# Designing an antibody Fv against a Phage-Barnase-EndoU-ColicinE5/D-RelE like nuclease 3 domain-containing protein

Target sequence, from Alphaproteobacteria: MKNKRKSFRIGPLPAALINRALDTELEVADVWVSKACHQHIADDHPDDYPLIMANLIDILRSPTYAGQDARHGGAFYLVKRVEPGVQNRDFALVVIALEVSQHGTYNVRTAYTIKQQDVDSRRLNGALKVLF

Starting heavy (HC) and light (LC) variable domains, each numbered sequentially: VH: EVQLQESGPSLVKPSQTLSLTCSVTGDDIDSDYRSWIRKFPGNKLEYMGYIDPLGYTFYHPSLKSRISITRDTSKNQYYLQLNSVTTEDTATYYCASYPPEVWGAGTTVTVSS VL: DIVLTQSPATLSVTPGDSVSLSCRASQSVEALLHWYQQKSHESPRLLIKYAKKRMSGIPSRFSGSGSGTDFTLSINSVETEDFGMYFCQQQQSYLLTFGGGTKLEIK

All structures and outcomes here are computed predictions, untested at the bench.

## Variant 1

HC Asp32 forms a salt bridge with target Arg9, and the LC Gln92 backbone hydrogen-bonds to target Arg61. What does HC Asp32→Asn + LC Gln92→Leu do?

Prediction: The modelled interface improves, making this the current lead. Asn32 rests against Arg9, while Leu92 only grazes Arg61. The salt bridge seems dispensable, but the contacts do not explain the gain, and neither substitution can be credited alone.

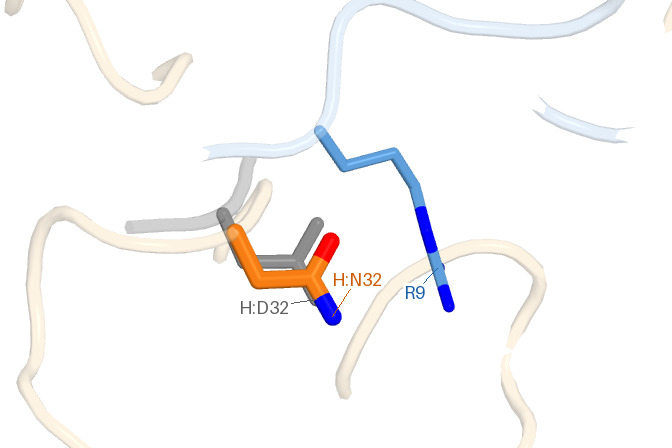
HC Asp32→Asn beside target Arg9, with the old side chain gray, the new one orange and target residues blue. These views use one predicted model apiece and draw its polar contacts as dashes; the text follows the consensus of the predictions, so the two can differ.

## Variant 2

HC Tyr56 only brushes target Ala54. How does HC Tyr56→Gly fare?

Prediction: It is predicted to bind better and becomes the current lead. Gly56 makes no lasting target contact. The ring probably contributed little, and glycine may let the loop settle more comfortably.

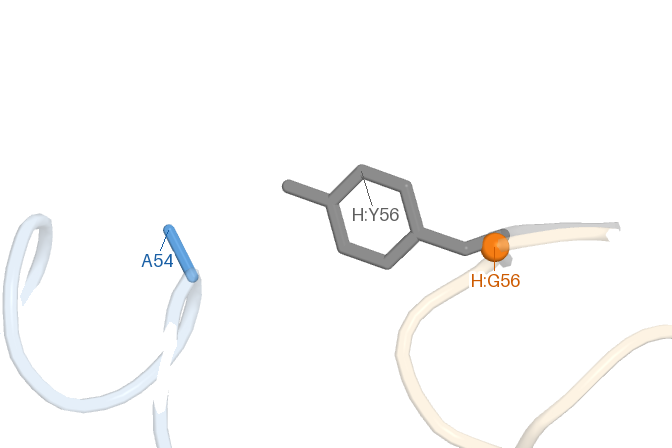
HC Tyr56→Gly with target Ala54.

## Variant 3

LC Lys49 pairs with target Asp30 but lies near the similarly charged target Arg9. LC Tyr94 leans on and hydrogen-bonds to target Arg61. What follows from LC Lys49→Asn + LC Tyr94→Met?

Prediction: Predicted affinity is about the same, so the current lead stays. Asn49 loses touch with the target. Met94 still meets Arg61, though the backbone bonds from LC Leu92 and Ser93 to that arginine disappear. Losing an attraction and a repulsion together at position 49 may roughly cancel out.

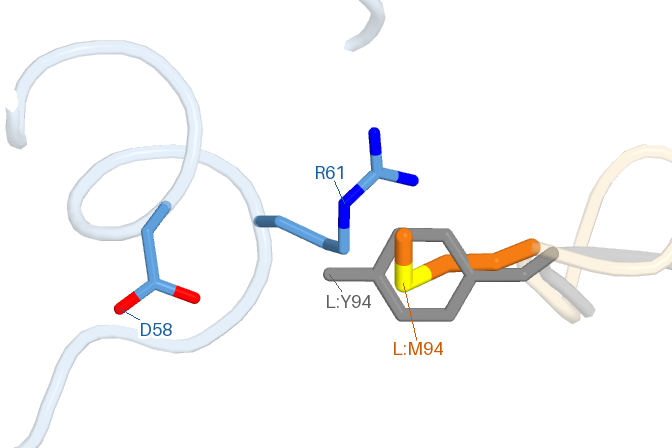
LC Tyr94→Met with target Asp58 and Arg61.

## Variant 4

HC Tyr33 lies against target Ile10 and hydrogen-bonds to its backbone. LC Lys53 bonds to the backbone of target Val28. What happens with HC Tyr33→Asp + LC Lys53→Asn?

Prediction: The modelled interface deteriorates sharply, and the variant is dropped. Asp33 forms a salt bridge with target Arg61, while Asn53 scarcely reaches Val28. Both shorter side chains give up their bonds to the target backbone, which the new charge pair apparently cannot replace.

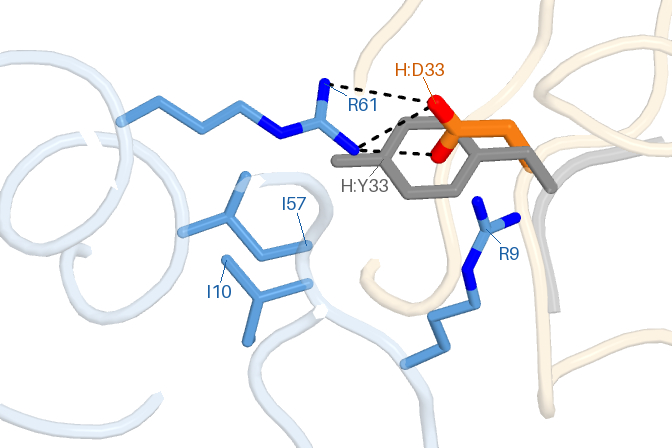
HC Tyr33→Asp with target Arg9, Ile10, Ile57 and Arg61.

## Variant 5

LC Tyr94 offers target Arg61 both a ring and a hydrogen bond. What is the effect of LC Tyr94→Leu alone?

Prediction: The modelled interface is about as good, and the current lead is unchanged. Leu94 still sits against Arg61, although the LC Ser93 backbone bond is lost. Nonpolar contact with the arginine's long side chain seems sufficient here.

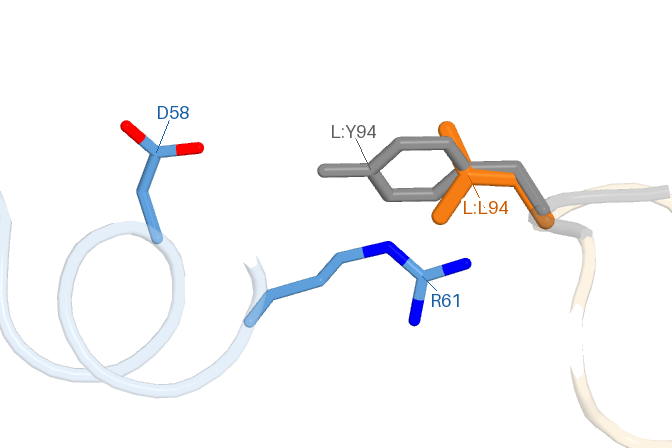
LC Tyr94→Leu with target Asp58 and Arg61.

## Variant 6

HC Tyr33 engages target Ile10, and the LC Leu92 backbone bonds to target Arg61 in the current lead. How does HC Tyr33→Asn + LC Leu92→Val compare?

Prediction: It is predicted to bind far worse and is set aside. Val92 keeps the backbone bond, but Asn33 leaves Ile10 and merely skims target Ile57. Together with variant 4, this suggests that position 33 needs tyrosine's reach and bulk, though neither variant isolates it.

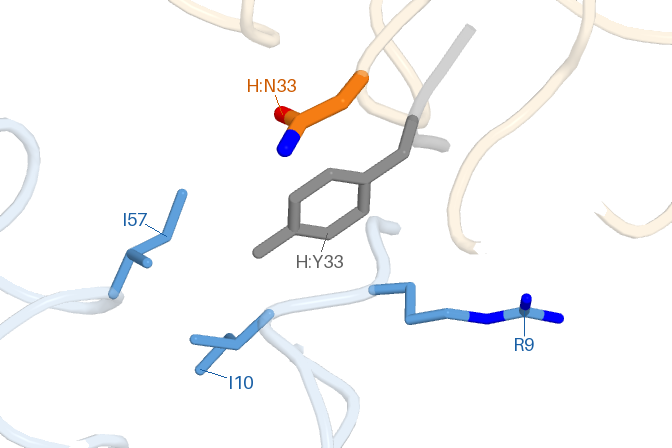
HC Tyr33→Asn with target Arg9, Ile10 and Ile57.

## Variant 7

HC Glu101 forms a salt bridge with target Arg9, near target Asp30. LC Tyr50 covers target Pro12, Val28, Ala29 and Asp30, hydrogen-bonding to the last. What does HC Glu101→Phe + LC Tyr50→Trp bring?

Prediction: Predicted affinity decreases steeply, so neither substitution is kept. Phe101 has no stable contact, and Trp50 retains only Pro12 and Val28. LC Lys49 and Lys53 also lose their target bonds. The larger ring may disturb this polar network, and phenylalanine cannot replace the charge pairing with Arg9.

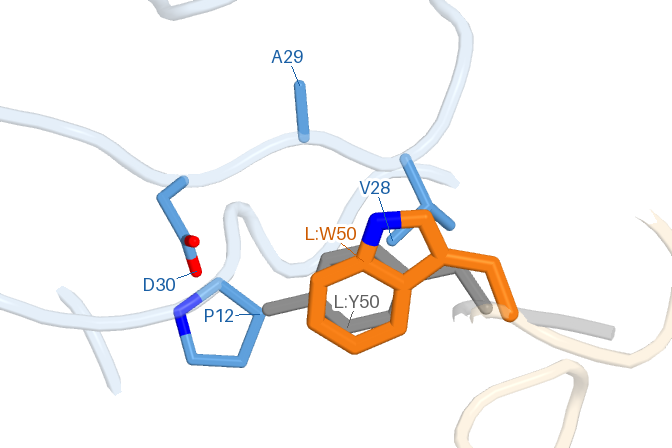
LC Tyr50→Trp with target Pro12, Val28, Ala29 and Asp30.

## Variant 8

LC Tyr50 spans target Pro12 and Val28 through Asp30, while LC Tyr94 contacts target Arg61. What comes of LC Tyr50→Glu + LC Tyr94→Ile?

Prediction: The modelled interface deteriorates greatly, and the current lead stands. No reliable binding position emerges, so new contacts cannot be read. Since position 94 tolerates leucine, Glu50 is the likelier cause: it removes a ring and would bring negative charge near Asp30.

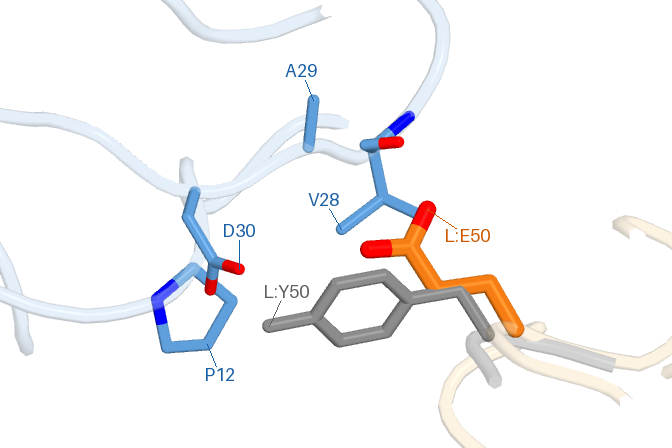
LC Tyr50→Glu, overlaid on the current lead's pose, with target Pro12, Val28, Ala29 and Asp30.

## Variant 9

The hydrogen-bond partner of LC Tyr50 is the acidic target Asp30. What does LC Tyr50→Lys do alone?

Prediction: This variant is predicted to bind much worse and is discarded. Its placement on the target is again uncertain. With both charges faring poorly, the patch probably favors tyrosine's flat surface and hydroxyl over a possible salt bridge.

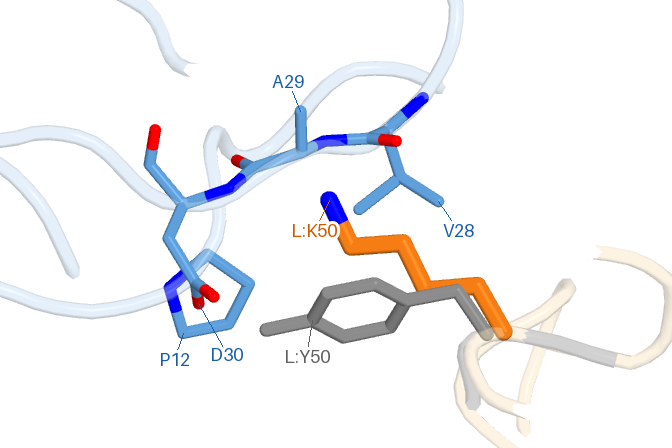
LC Tyr50→Lys, overlaid on the current lead's pose, with target Pro12, Val28, Ala29 and Asp30.

## Variant 10

LC Tyr50 bonds to target Asp30, and LC Tyr94 to target Arg61. How does LC Tyr50→Trp + LC Tyr94→Glu perform?

Prediction: A large decrease in predicted affinity leaves the current lead in place. Glu94 gains a salt bridge with Arg61. Trp50 touches target Val28, Ala29 and Asp30, but loses Pro12 and the hydrogen bond, and HC Glu101 parts from target Arg9. Both tryptophan variants suggest that an aromatic ring alone is insufficient.

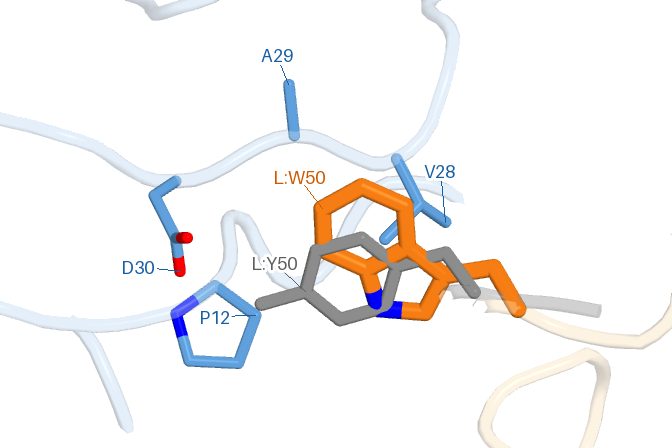
LC Tyr50→Trp with target Pro12, Val28, Ala29 and Asp30.

## Variant 11

HC Leu54 nestles against target Phe8 and Ile57. What changes with HC Leu54→Met?

Prediction: Predicted affinity holds roughly steady, and the current lead remains. Met54 keeps Phe8 and trades Ile57 for target Met53. This hydrophobic patch appears to accept either side chain.

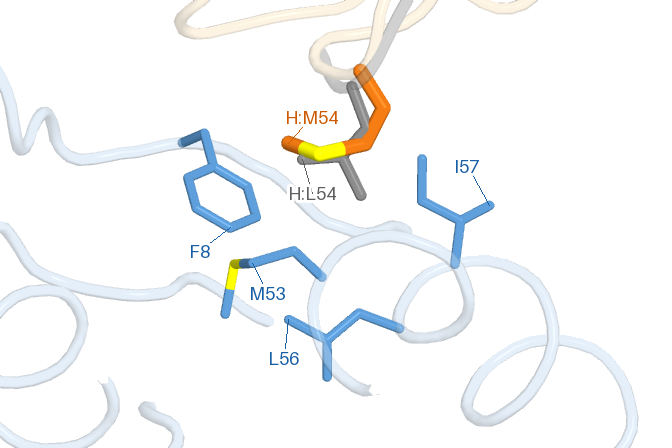
HC Leu54→Met with target Phe8, Met53, Leu56 and Ile57.

## Variant 12

HC Asp30 forms a salt bridge with target Lys6, and HC Pro99 lightly touches target Arg9. What results from HC Asp30→Glu + HC Pro99→Ala?

Prediction: Predicted affinity increases, and this becomes the current lead. Glu30 only skims target Lys6, Ser7 and Phe8, and Ala99 has no persistent contact. However, HC Tyr98 exchanges its backbone bond to Arg9 for close contact and a hydrogen bond with target Asp30, while HC Leu54 adds target Met53. The benefit may be indirect, perhaps through loop adjustment, and cannot be assigned to either substitution.

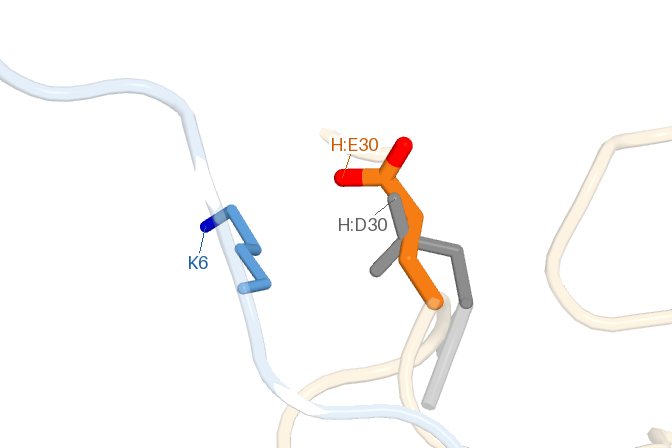
HC Asp30→Glu with target Lys6.

## Variant 13

HC Asp52 rests on target Ile57, and LC Tyr50 contacts target Pro12, Val28 and Asp30. What happens with HC Asp52→Lys + LC Tyr50→Leu?

Prediction: The variant is predicted to bind far worse and is not retained. The binder shifts, and neither new residue keeps a firm contact. Leucine's lack of a ring and hydroxyl fits the pattern at position 50, though Lys52 may share responsibility.

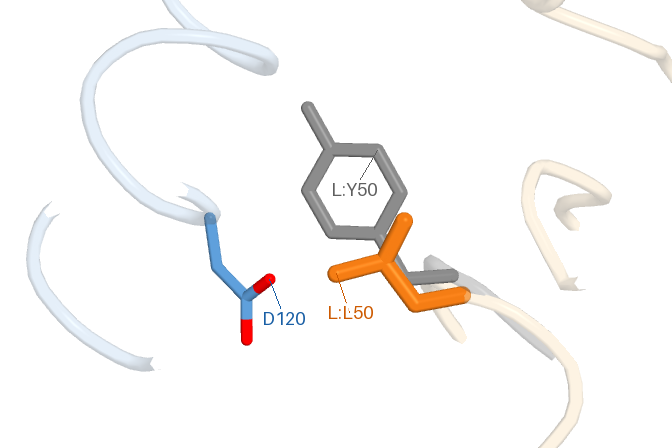
LC Tyr50→Leu with target Asp120, the previous binder overlaid on the variant's pose.

## Variant 14

HC Asn32 now both touches and hydrogen-bonds to target Arg9. LC Tyr94 meets target Arg61 and bonds to target Asp58. How does HC Asn32→Ile + LC Tyr94→Met fare?

Prediction: The modelled interface deteriorates markedly, so the current lead is kept. Ile32 hardly reaches Arg9, Met94 only grazes Arg61, and HC Tyr33 loses its bond to target Ile10. Methionine was tolerated in variant 3, so suspicion falls on Ile32, whose side chain cannot hydrogen-bond.

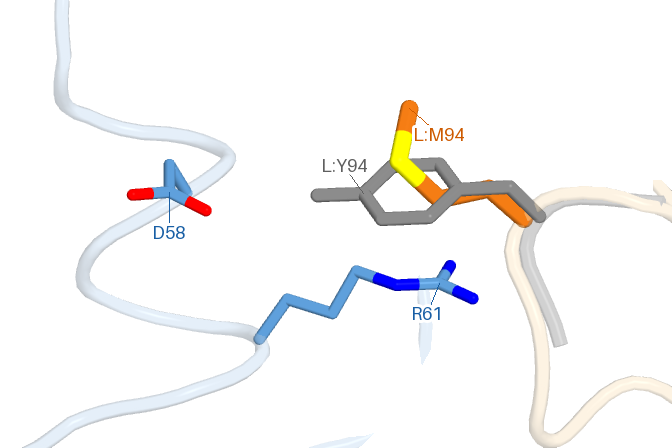
LC Tyr94→Met with target Asp58 and Arg61.

## Variant 15

HC Leu54 touches target Phe8, Met53 and Ile57, while LC Tyr94 engages target Asp58 and Arg61. What does HC Leu54→Ile + LC Tyr94→Leu do?

Prediction: It is predicted to bind about equally well and does not replace the current lead. Ile54 moves to target Ala54, and Leu94 keeps Arg61. HC Tyr98 loses target Gly11 and Asp30, while HC Ser31 gains a bond to the target Ser7 backbone. Both substituted positions seem forgiving of nonpolar replacements.

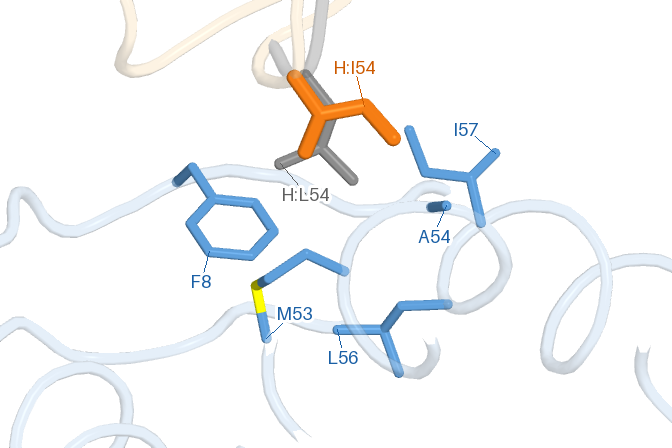
HC Leu54→Ile with target Phe8, Met53, Ala54, Leu56 and Ile57.

## Variant 16

HC Ser31 bonds backbone to backbone with target Arg9, which HC Asn32 also holds. What follows from HC Ser31→Thr + HC Asn32→Gly?

Prediction: Predicted affinity decreases sharply, and the variant is dropped. The binder changes position, leaving both residues faintly touching target Leu17, and HC Tyr33 no longer lies against target Ile10. Added branching at 31 or the missing side chain at 32 may unsettle the loop's fit along the target strand.

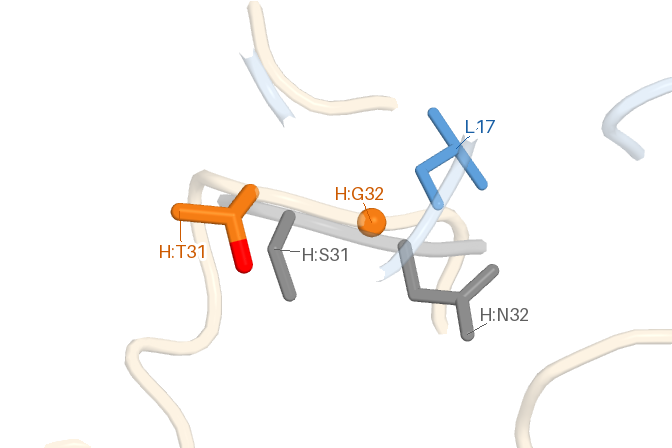
HC Ser31→Thr + HC Asn32→Gly with target Leu17, the previous binder overlaid on the variant's pose.

## The best design and what this target favors

Variant 12 is the best overall and is predicted to bind far better than the start. It carries HC Asp30→Glu + HC Asp32→Asn + HC Tyr56→Gly + HC Pro99→Ala + LC Gln92→Leu.

Final sequence: VH: EVQLQESGPSLVKPSQTLSLTCSVTGDDIESNYRSWIRKFPGNKLEYMGYIDPLGGTFYHPSLKSRISITRDTSKNQYYLQLNSVTTEDTATYYCASYAPEVWGAGTTVTVSS VL: DIVLTQSPATLSVTPGDSVSLSCRASQSVEALLHWYQQKSHESPRLLIKYAKKRMSGIPSRFSGSGSGTDFTLSINSVETEDFGMYFCQQQLSYLLTFGGGTKLEIK

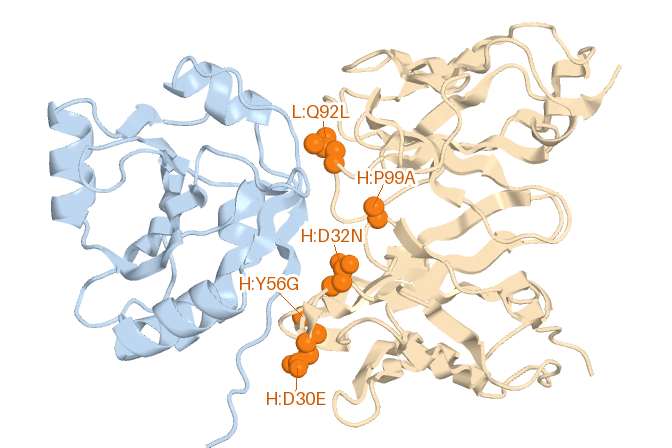
The final complex, with the target pale blue, the binder pale orange and side chains that differ from the start as orange spheres.

The predictions favor two tyrosine anchors: LC Tyr50 over target Pro12, Val28 and Asp30, and HC Tyr33 against target Ile10. Around target Arg9, they favor keeping the HC Ser31 backbone bond, a small polar side chain such as asparagine at HC 32, and the HC Glu101 salt bridge. The evidence is firmest for LC Tyr50, the only one of these changed alone.

HC 54 accepts leucine, methionine or isoleucine beside the target's hydrophobic patch, and LC 94 accepts tyrosine or leucine against target Arg61. Glycine is preferred to tyrosine at HC 56. The predictions discourage replacing either anchor, removing the polar side chain at HC 32, or giving up ring contacts and hydrogen bonds in exchange for a salt bridge.